Q: How does the starting nanobody sit on its target, an archaeal aspartate kinase?

Target: MEAPKVKSSAAELTRRYIDRHPSIRDCISKDLINYSSLSRLIMKELGIKNEEAVLAASRRYAMKLAKTDAEGAIIDLFEQSRLELRTRICIVVAKNEWIVLKNLDDVVKKFLAEKSTMQVLQSTNAITVISEDKHLPDITKAIGGDHIITVKENLAEITVKSPPDIEETPGAFTYLMTMLSEQDINLVEAVSCYTDTIFIVSREDMMPAFDILSKVIEGRIIPNDSH

Starting nanobody: QVQLVETGGGLVQPGGSLRLSCTASGFNFGVYFMNWVRQAPGKGLEWLSGISPESGYTYYADSVKGRFTISRDNAKNTLYLQMNSLQPDDTAVYFCARSLNPGGIDEMDYWGQGTQVTVSS

Predicted complex (target, then binder):
């Protein structure tokens, strides 16, 4: 809470204290701190009486420190990642019914034999099939029109191909989705599969989405005034 | 029940234009390929044009390519055929039909009753 004169609040004094003590910051990052004890230490050393303000500031410092480390790991991950773009992608959404799964088995076997890619996602409400537009007739014929809820076609697929570290990097998927949503890019589908992060977008959103993701992966080192 | 109803047929002079409509009901229109097929007097069925569920792909027989334009409005459950530069050879009954693929006439499971188009002086 800031003082009326805006010189140095208890919160500001607490942040400066922790900034000056690397050993305390190291213990914070390692989750080794009893914050009540730390707060009493800071109060004693700086002559601060408001324990609640010192405690809150110390906890906020710890949260900020954790977020900074997580973002650094995410940035490092994406510097080692690359993008792939595929066009002419379809999505078929079908009712979640046993017969749909049974009929898709033959299509899956066919596509595996042809080395074609196909993604089948099942939830309690629906089965979603993602494939290439050229396969749309095979998929719709296998499922049957009465079982199909929607068909989308002529979509774009953007895949972020990352090193194995992505499996140990919390927030990587959310980071990419946030960057897209901040620019009003509607995701038709989003899938994380092993080290691949796959986004399906409309054809009109294809280039804007690719540009945003390219900046995340290739443009991370550009400062505000850099060219 | 599946219904397909064609409208917009009629008499037109050579070189003229017509726009056919096909209104669909009783099924999920937006998941099917839609087609136009015609039958001239005393002749067999001739596939003319097809369109994918989301209009991403359109297909035309060589006999109508450049003169006819297929389109659909899934919000209105309606298929269209804009026919330009009509000639007496275009005189036929015009049908709309649905399918799950862009294959030939044998892939079409439901048909409208058809609308007559007559091109004469």
């Amino acid at each position: 809470m800031e003082a009326p004169k805006v010189k140095s609040s208890a919160a500001e004094l607490t942040r400066r204290y922790i900034d000056r003590h690397p050993s305390i910051r190291d213990c914070i990052s390692k989750d080794l701190i009893n914050y009540s004890s730390l707060s009493r230490l800071i109060m004693k050393e700086l002559g601060i009486k408001n324990e609640e303000a010192v405690l809150a500031a110390s906890r906020r410092y710890a949260m900020k420190l954790a977020k900074t480390d997580a973002e650094g790991a995410i940035i490092d991950l994406f510097e080692q990642s690359r993008l792939e773009l595929r066009t002419r992608i379809c999505i078929v959404v079908a009712k979640n019914e046993w017969i749909v799964l049974k009929n898709l088995d033959d299509v899956v076997k066919k596509f595996l034999a042809e080395k074609s890619t196909m993604q089948v996602l099942q939830s309690t409400n629906a089965i979603t099939v993602i494939s290439e537009d050229k396969h749309l007739p095979d998929i719709t014929k296998a499922i049957g029109g009465d079982h199909i809820i929607t068909v989308k076609e002529n979509l774009a697929e953007i895949t972020v191909k990352s090193p194995p570290d992505i499996e140990e990097t919390p927030g990587a998927f959310t980071y990419l989705m946030t960057m897209l949503s901040e620019q009003d890019i509607n995701l038709v589908e989003a899938v994380s599969c092993y080290t691949d992060t796959i986004f399906i977008v409309s054809r009109e959103d294809m280039m804007p989405a690719f540009d945003i993701l390219s900046k995340v992966i290739e443009g991370r080192i550009i400062p505000n005034d850099s060219h | 029940q599946v219904q397909l109803v064609e409208t917009g047929g009629g008499l037109v002079q050579p070189g003229g234009s017509l726009r056919l409509s096909c209104t669909a009901s009783g099924f999920n229109f937006g998941v099917y390929f839609m087609n136009w097929v015609r039958q001239a007097p005393g002749k067999g069925l001739e596939w003319l044009s097809g369109i994918s569920p989301e209009s991403g792909y359109t297909y035309y027989a060589d006999s109508v390519k450049g003169r006819f334009t297929i389109s659909r409005d899934n919000a209105k459950n309606t298929l269209y055929l804009q026919m330009n530069s009509l000639q007496p050879d275009d005189t036929a009954v015009y049908f709309c039909a649905r399918s799950l693929n862009p294959g030939g006439i044998d892939e079409m499971d439901y048909w409208g009753q058809g609308t007559q188009v007559t091109v004469s002086s």

A: All structures and outcomes here are computational predictions, not measurements. Numbering is sequential along each chain, not by antibody convention. CDR1 lies against target Gly145 and Ile148 through Val151. CDR2 gathers around target Glu153 and reaches Asp133, while CDR3 meets the helix bearing target Pro137, Thr140 and Lys141.

Q: What does S55G+L100N do to the binder?

A: Ser55's backbone hydrogen-bonds to target Glu153. Leu100's backbone bonds to target Thr140, and it packs against Thr140, Lys141, Gly144 and Gly145. The mutant ranks far better and becomes the incumbent, the design that subsequent edits build on. Gly55 only grazes Glu153, while Asn100 keeps the Thr140 bond and adds one to Gly145's backbone. Binder Tyr32 gains bonds to target Asp146. These polar contacts may explain the gain, though neither edit is isolated.

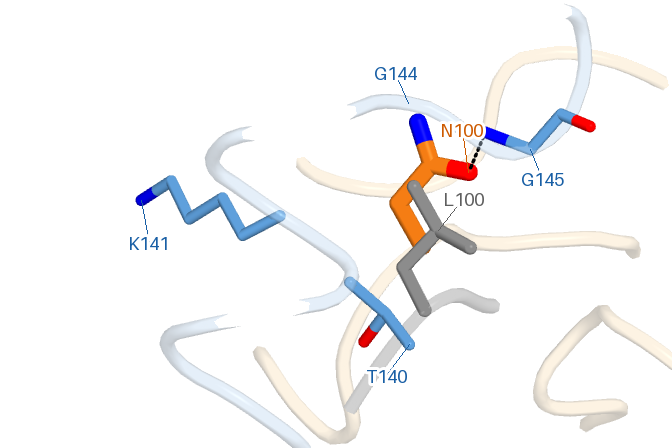
L100N beside target Thr140, Lys141, Gly144 and Gly145, with the old side chain gray, the new orange and the target blue. Only one of the repeated predictions is pictured each time, with dashes for its possible hydrogen bonds; some don't hold up in repeat predictions, and the text doesn't count them.

Q: What about V31Q+Y57W?

A: Val31 rests against target Gly145, Ile148, Thr150 and Val151, and Tyr57 hydrogen-bonds to target Asp133. This pair comes out far behind in the prediction. No reliable pose emerges, so contacts cannot say why.

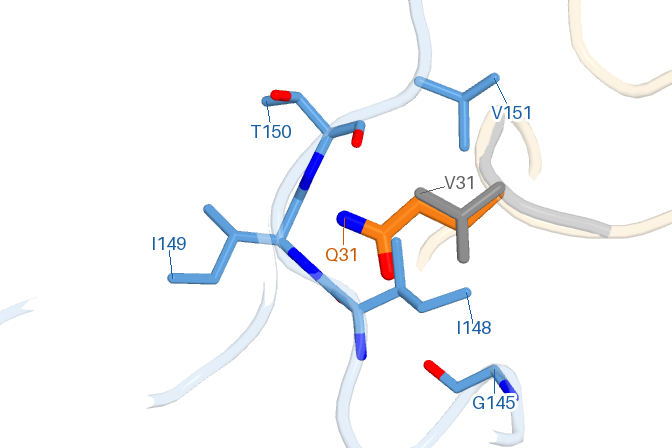
V31Q overlaid on the incumbent's pose, near target Gly145 and Ile148 through Val151.

Q: And Y32W+G56S?

A: Tyr32 touches target Gly145 and bonds to Asp146; Gly56's backbone bonds to target Glu153. The mutant ranks better, and both edits carry forward. Trp32 trades its hydrogen bonds for packing against Asp146, which gains a salt bridge from binder Arg98. Ser56 adds a side-chain bond to Glu153, its hydroxyl plausibly suiting the carboxylate.

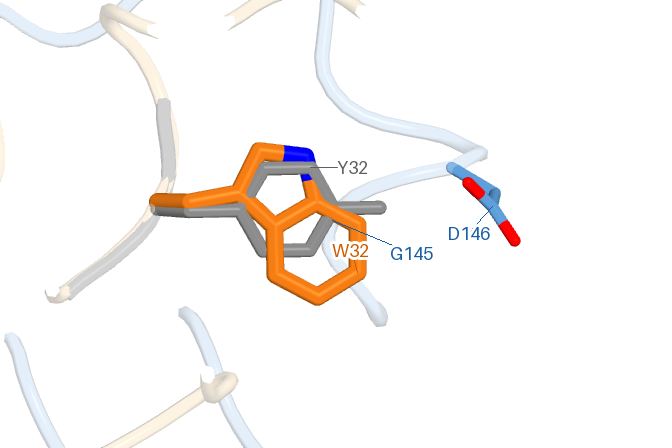
Y32W beside target Gly145 and Asp146.

Q: How does V31I+E54M fare?

A: Val31 touches target Ile148, Thr150 and Val151. Glu54 lies along target Val151 through Glu153, bonding to Glu153 and salt-bridging Lys152. The change is computed to be unfavorable. Ile31 adds contact with target Gly145, Met54 loses the bridge, and the binder's Arg98 bridge and Asn100 bond to Gly145 disappear. Extra bulk at 31 may nudge CDR3 aside.

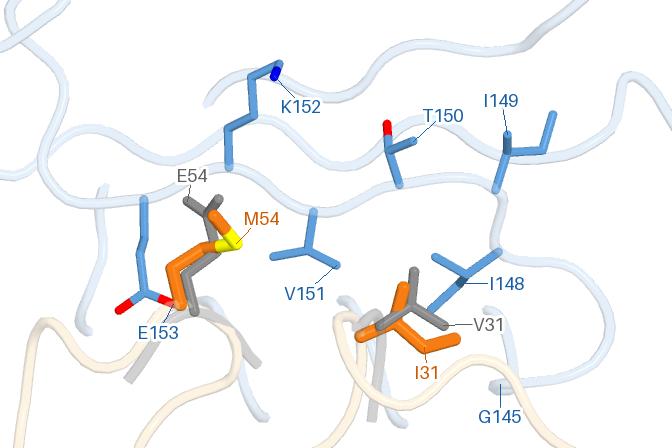
V31I+E54M beside target Gly145 and Ile148 through Glu153.

Q: What happens with E54D+E107Y?

A: Glu54 pairs with target Lys152, and Glu107 with target Lys141. The mutant ranks far worse and cannot be placed with confidence. Removing the charge opposite Lys141 is one possible cause.

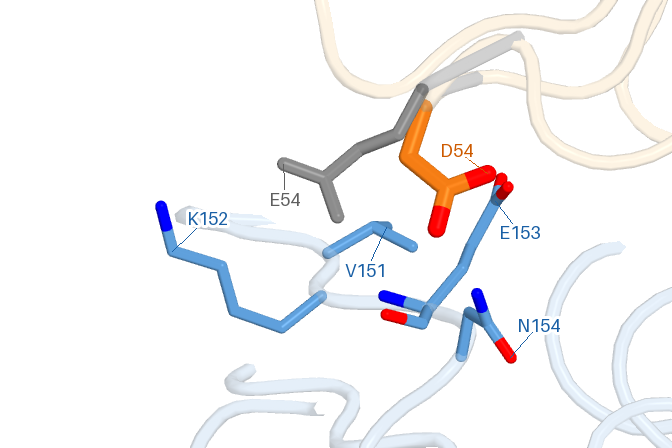
E54D overlaid on the incumbent's pose, near target Val151 through Asn154.

Q: And F33Y+E54A?

A: Phe33 touches target Leu136 and Pro137, while Glu54 holds its Lys152 bridge and Glu153 bonds. This mutant comes out ahead in the prediction and becomes the incumbent. Tyr33 lies against target Pro137 and Thr140, Ala54 keeps its backbone bond to Glu153, and binder Asn28 picks up a bond to target Ile148's backbone. The Lys152 bridge thus appears dispensable, though either edit could supply the gain.

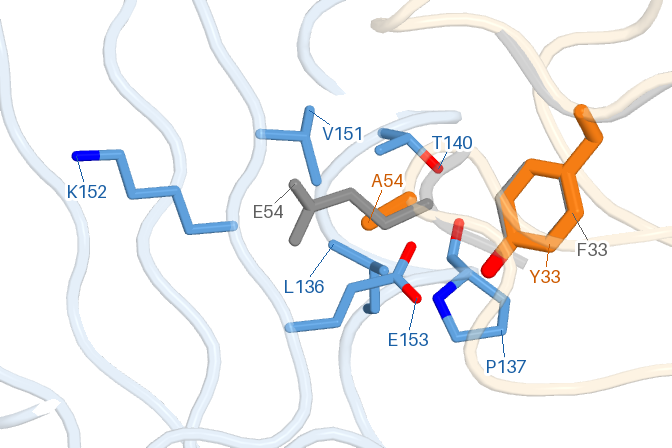
F33Y+E54A beside target Leu136, Pro137, Thr140 and Val151 through Glu153.

Q: What comes of V31W+A54R?

A: Val31 sits against the target strand around Thr150, and Ala54 against target Glu153. The pair is computed to be strongly unfavorable, with no dependable pose. Tryptophan may crowd the strand, or target Lys152 may repel arginine.

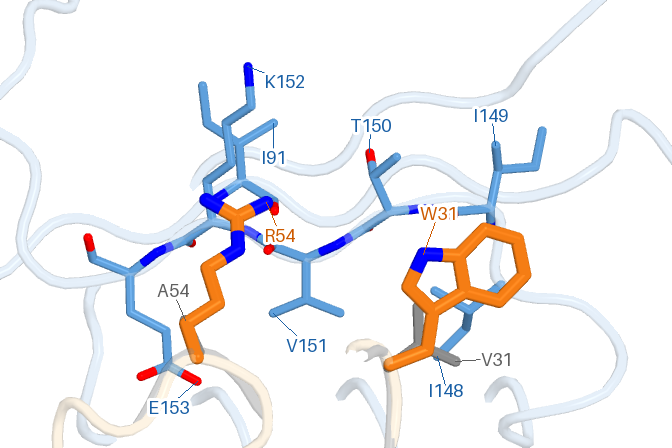
V31W+A54R overlaid on the incumbent's pose, near target Ile91 and Ile148 through Glu153.

Q: How about N28Q+Y57K?

A: Asn28 bonds to the backbones of target Ile148 and Ile149; Tyr57 bonds to and leans on target Asp133. The mutant ranks worse. Gln28 keeps only the Ile149 bond, and Lys57 leaves Asp133, merely brushing target Glu153. A positive charge apparently does not replace tyrosine's ring and hydroxyl, and the longer amide may fit less well.

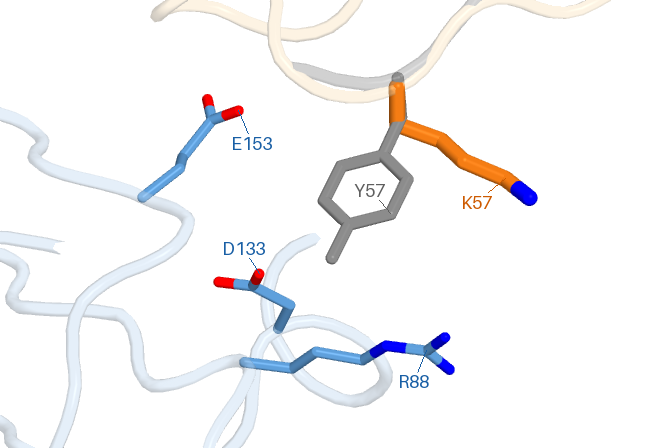
Y57K near target Arg88, Asp133 and Glu153.

Q: What does S52Y+P53W do?

A: Ser52 hydrogen-bonds to target Glu153, and Pro53 touches target Val151. In the prediction, this mutant falls far behind. Both new rings reach target Leu136 and Pro137, and Tyr52 bonds to Asp133's backbone instead of Glu153. Binder Asn28, Trp32 and Tyr33 lose contacts, suggesting that the bulk unseats CDR1.

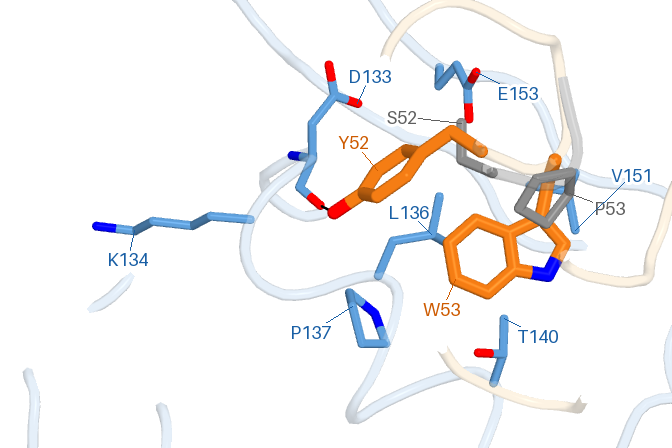
S52Y+P53W among target Asp133, Leu136, Pro137, Thr140, Val151 and Glu153.

Q: And A54W+N100L?

A: Ala54 contacts target Glu153, and Asn100 bonds to target Thr140 and Gly145. The result ranks far worse. Trp54 spreads over target Lys152, Glu153 and Leu155, while Leu100 recovers its original packing without the Gly145 bond. That fits a preference for an amide facing exposed backbone, although Trp54 may share the blame.

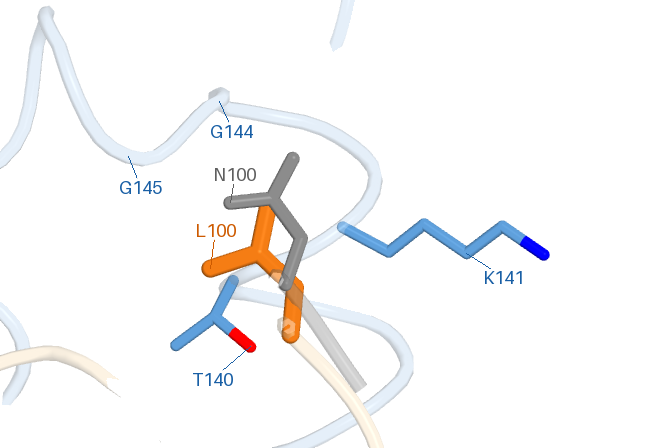
N100L beside target Thr140, Lys141, Gly144 and Gly145.

Q: Where does S52R+Y57I land?

A: Ser52 and Tyr57 hydrogen-bond to target Glu153 and Asp133, respectively. Replacing them is computed to be highly unfavorable. Arg52 bonds to Asp133's backbone but only packs against Glu153, and Ile57 makes no lasting contact. These acids seem to prefer well-placed hydroxyls.

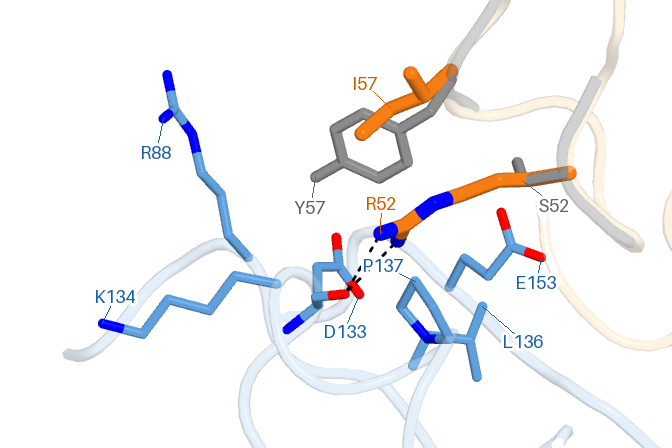
S52R+Y57I among target Arg88, Asp133, Leu136 and Glu153.

Q: What about S56D+E107Y?

A: Ser56 bonds to target Glu153, and Glu107 salt-bridges target Lys141. The mutant comes out far behind in the prediction, without a trustworthy pose. Asp56 may repel Glu153, and the Lys141 partner is again removed, but the effects cannot be separated.

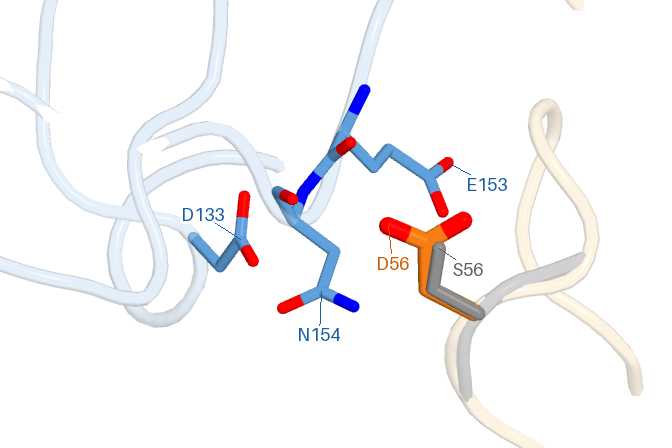
S56D overlaid on the incumbent's pose, near target Asp133, Glu153 and Asn154.

Q: How does V31L+G55I compare?

A: Val31 touches target Gly145, Ile148, Thr150 and Val151; Gly55 scarcely meets target Glu153. This pair ranks far worse. Leu31 contacts Ile148 through Thr150, binder Asn28 loses its bonds to the target backbone, and Ile55 adds little contact. Leucine may displace CDR1, or CDR2 may need glycine's flexibility.

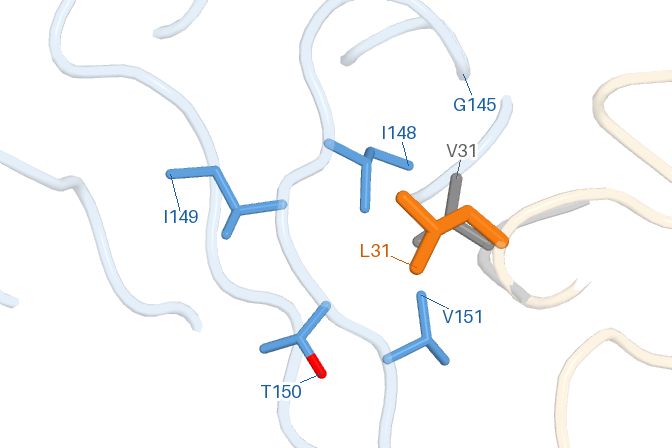
V31L beside target Gly145 and Ile148 through Val151.

Q: And V31F+S52N?

A: Val31 occupies that same patch, and Ser52 bonds to target Glu153. The combination is computed to be strongly unfavorable. Its pose is uncertain, so crowding by the larger side chains remains a guess.

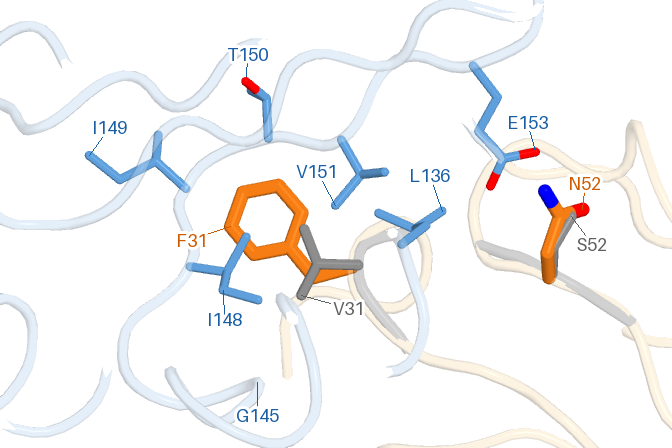
V31F+S52N overlaid on the incumbent's pose, near target Leu136, Ile148 through Val151, and Glu153.

Q: Which design is best overall?

A: The incumbent carrying Y32W+F33Y+E54A+S55G+G56S+L100N ranks far better than the start and has a confidently predicted interface.

Its sequence: QVQLVETGGGLVQPGGSLRLSCTASGFNFGVWYMNWVRQAPGKGLEWLSGISPAGSYTYYADSVKGRFTISRDNAKNTLYLQMNSLQPDDTAVYFCARSNNPGGIDEMDYWGQGTQVTVSS

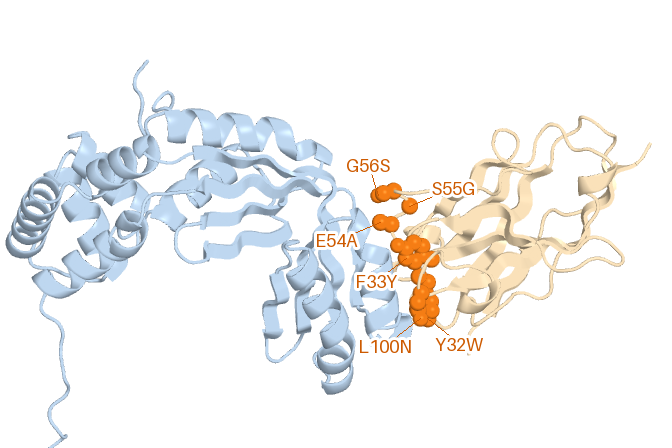
The final complex, with the target pale blue, the binder pale orange and side chains changed from the start as orange spheres.

Q: What does this target want from a binder?

A: The predictions favor compact, well-placed polar groups: binder Ser52 and Ser56 at target Glu153, Asn28 at the backbone of target Ile148 and Ile149, and Asn100 at target Thr140 and Gly145. They also favor keeping Glu107 opposite target Lys141, with aromatic Trp32, Tyr33 and Tyr57 against target Asp146, Pro137 and Asp133, respectively. Small binder residues, Val31, Pro53, Ala54 and Gly55, complete the fit.

They disfavor enlarging binder positions 31 or 52 through 55, placing an acid at 56, and replacing Tyr57 or Glu107. Because every mutant carries paired edits, each single-position preference remains an inference.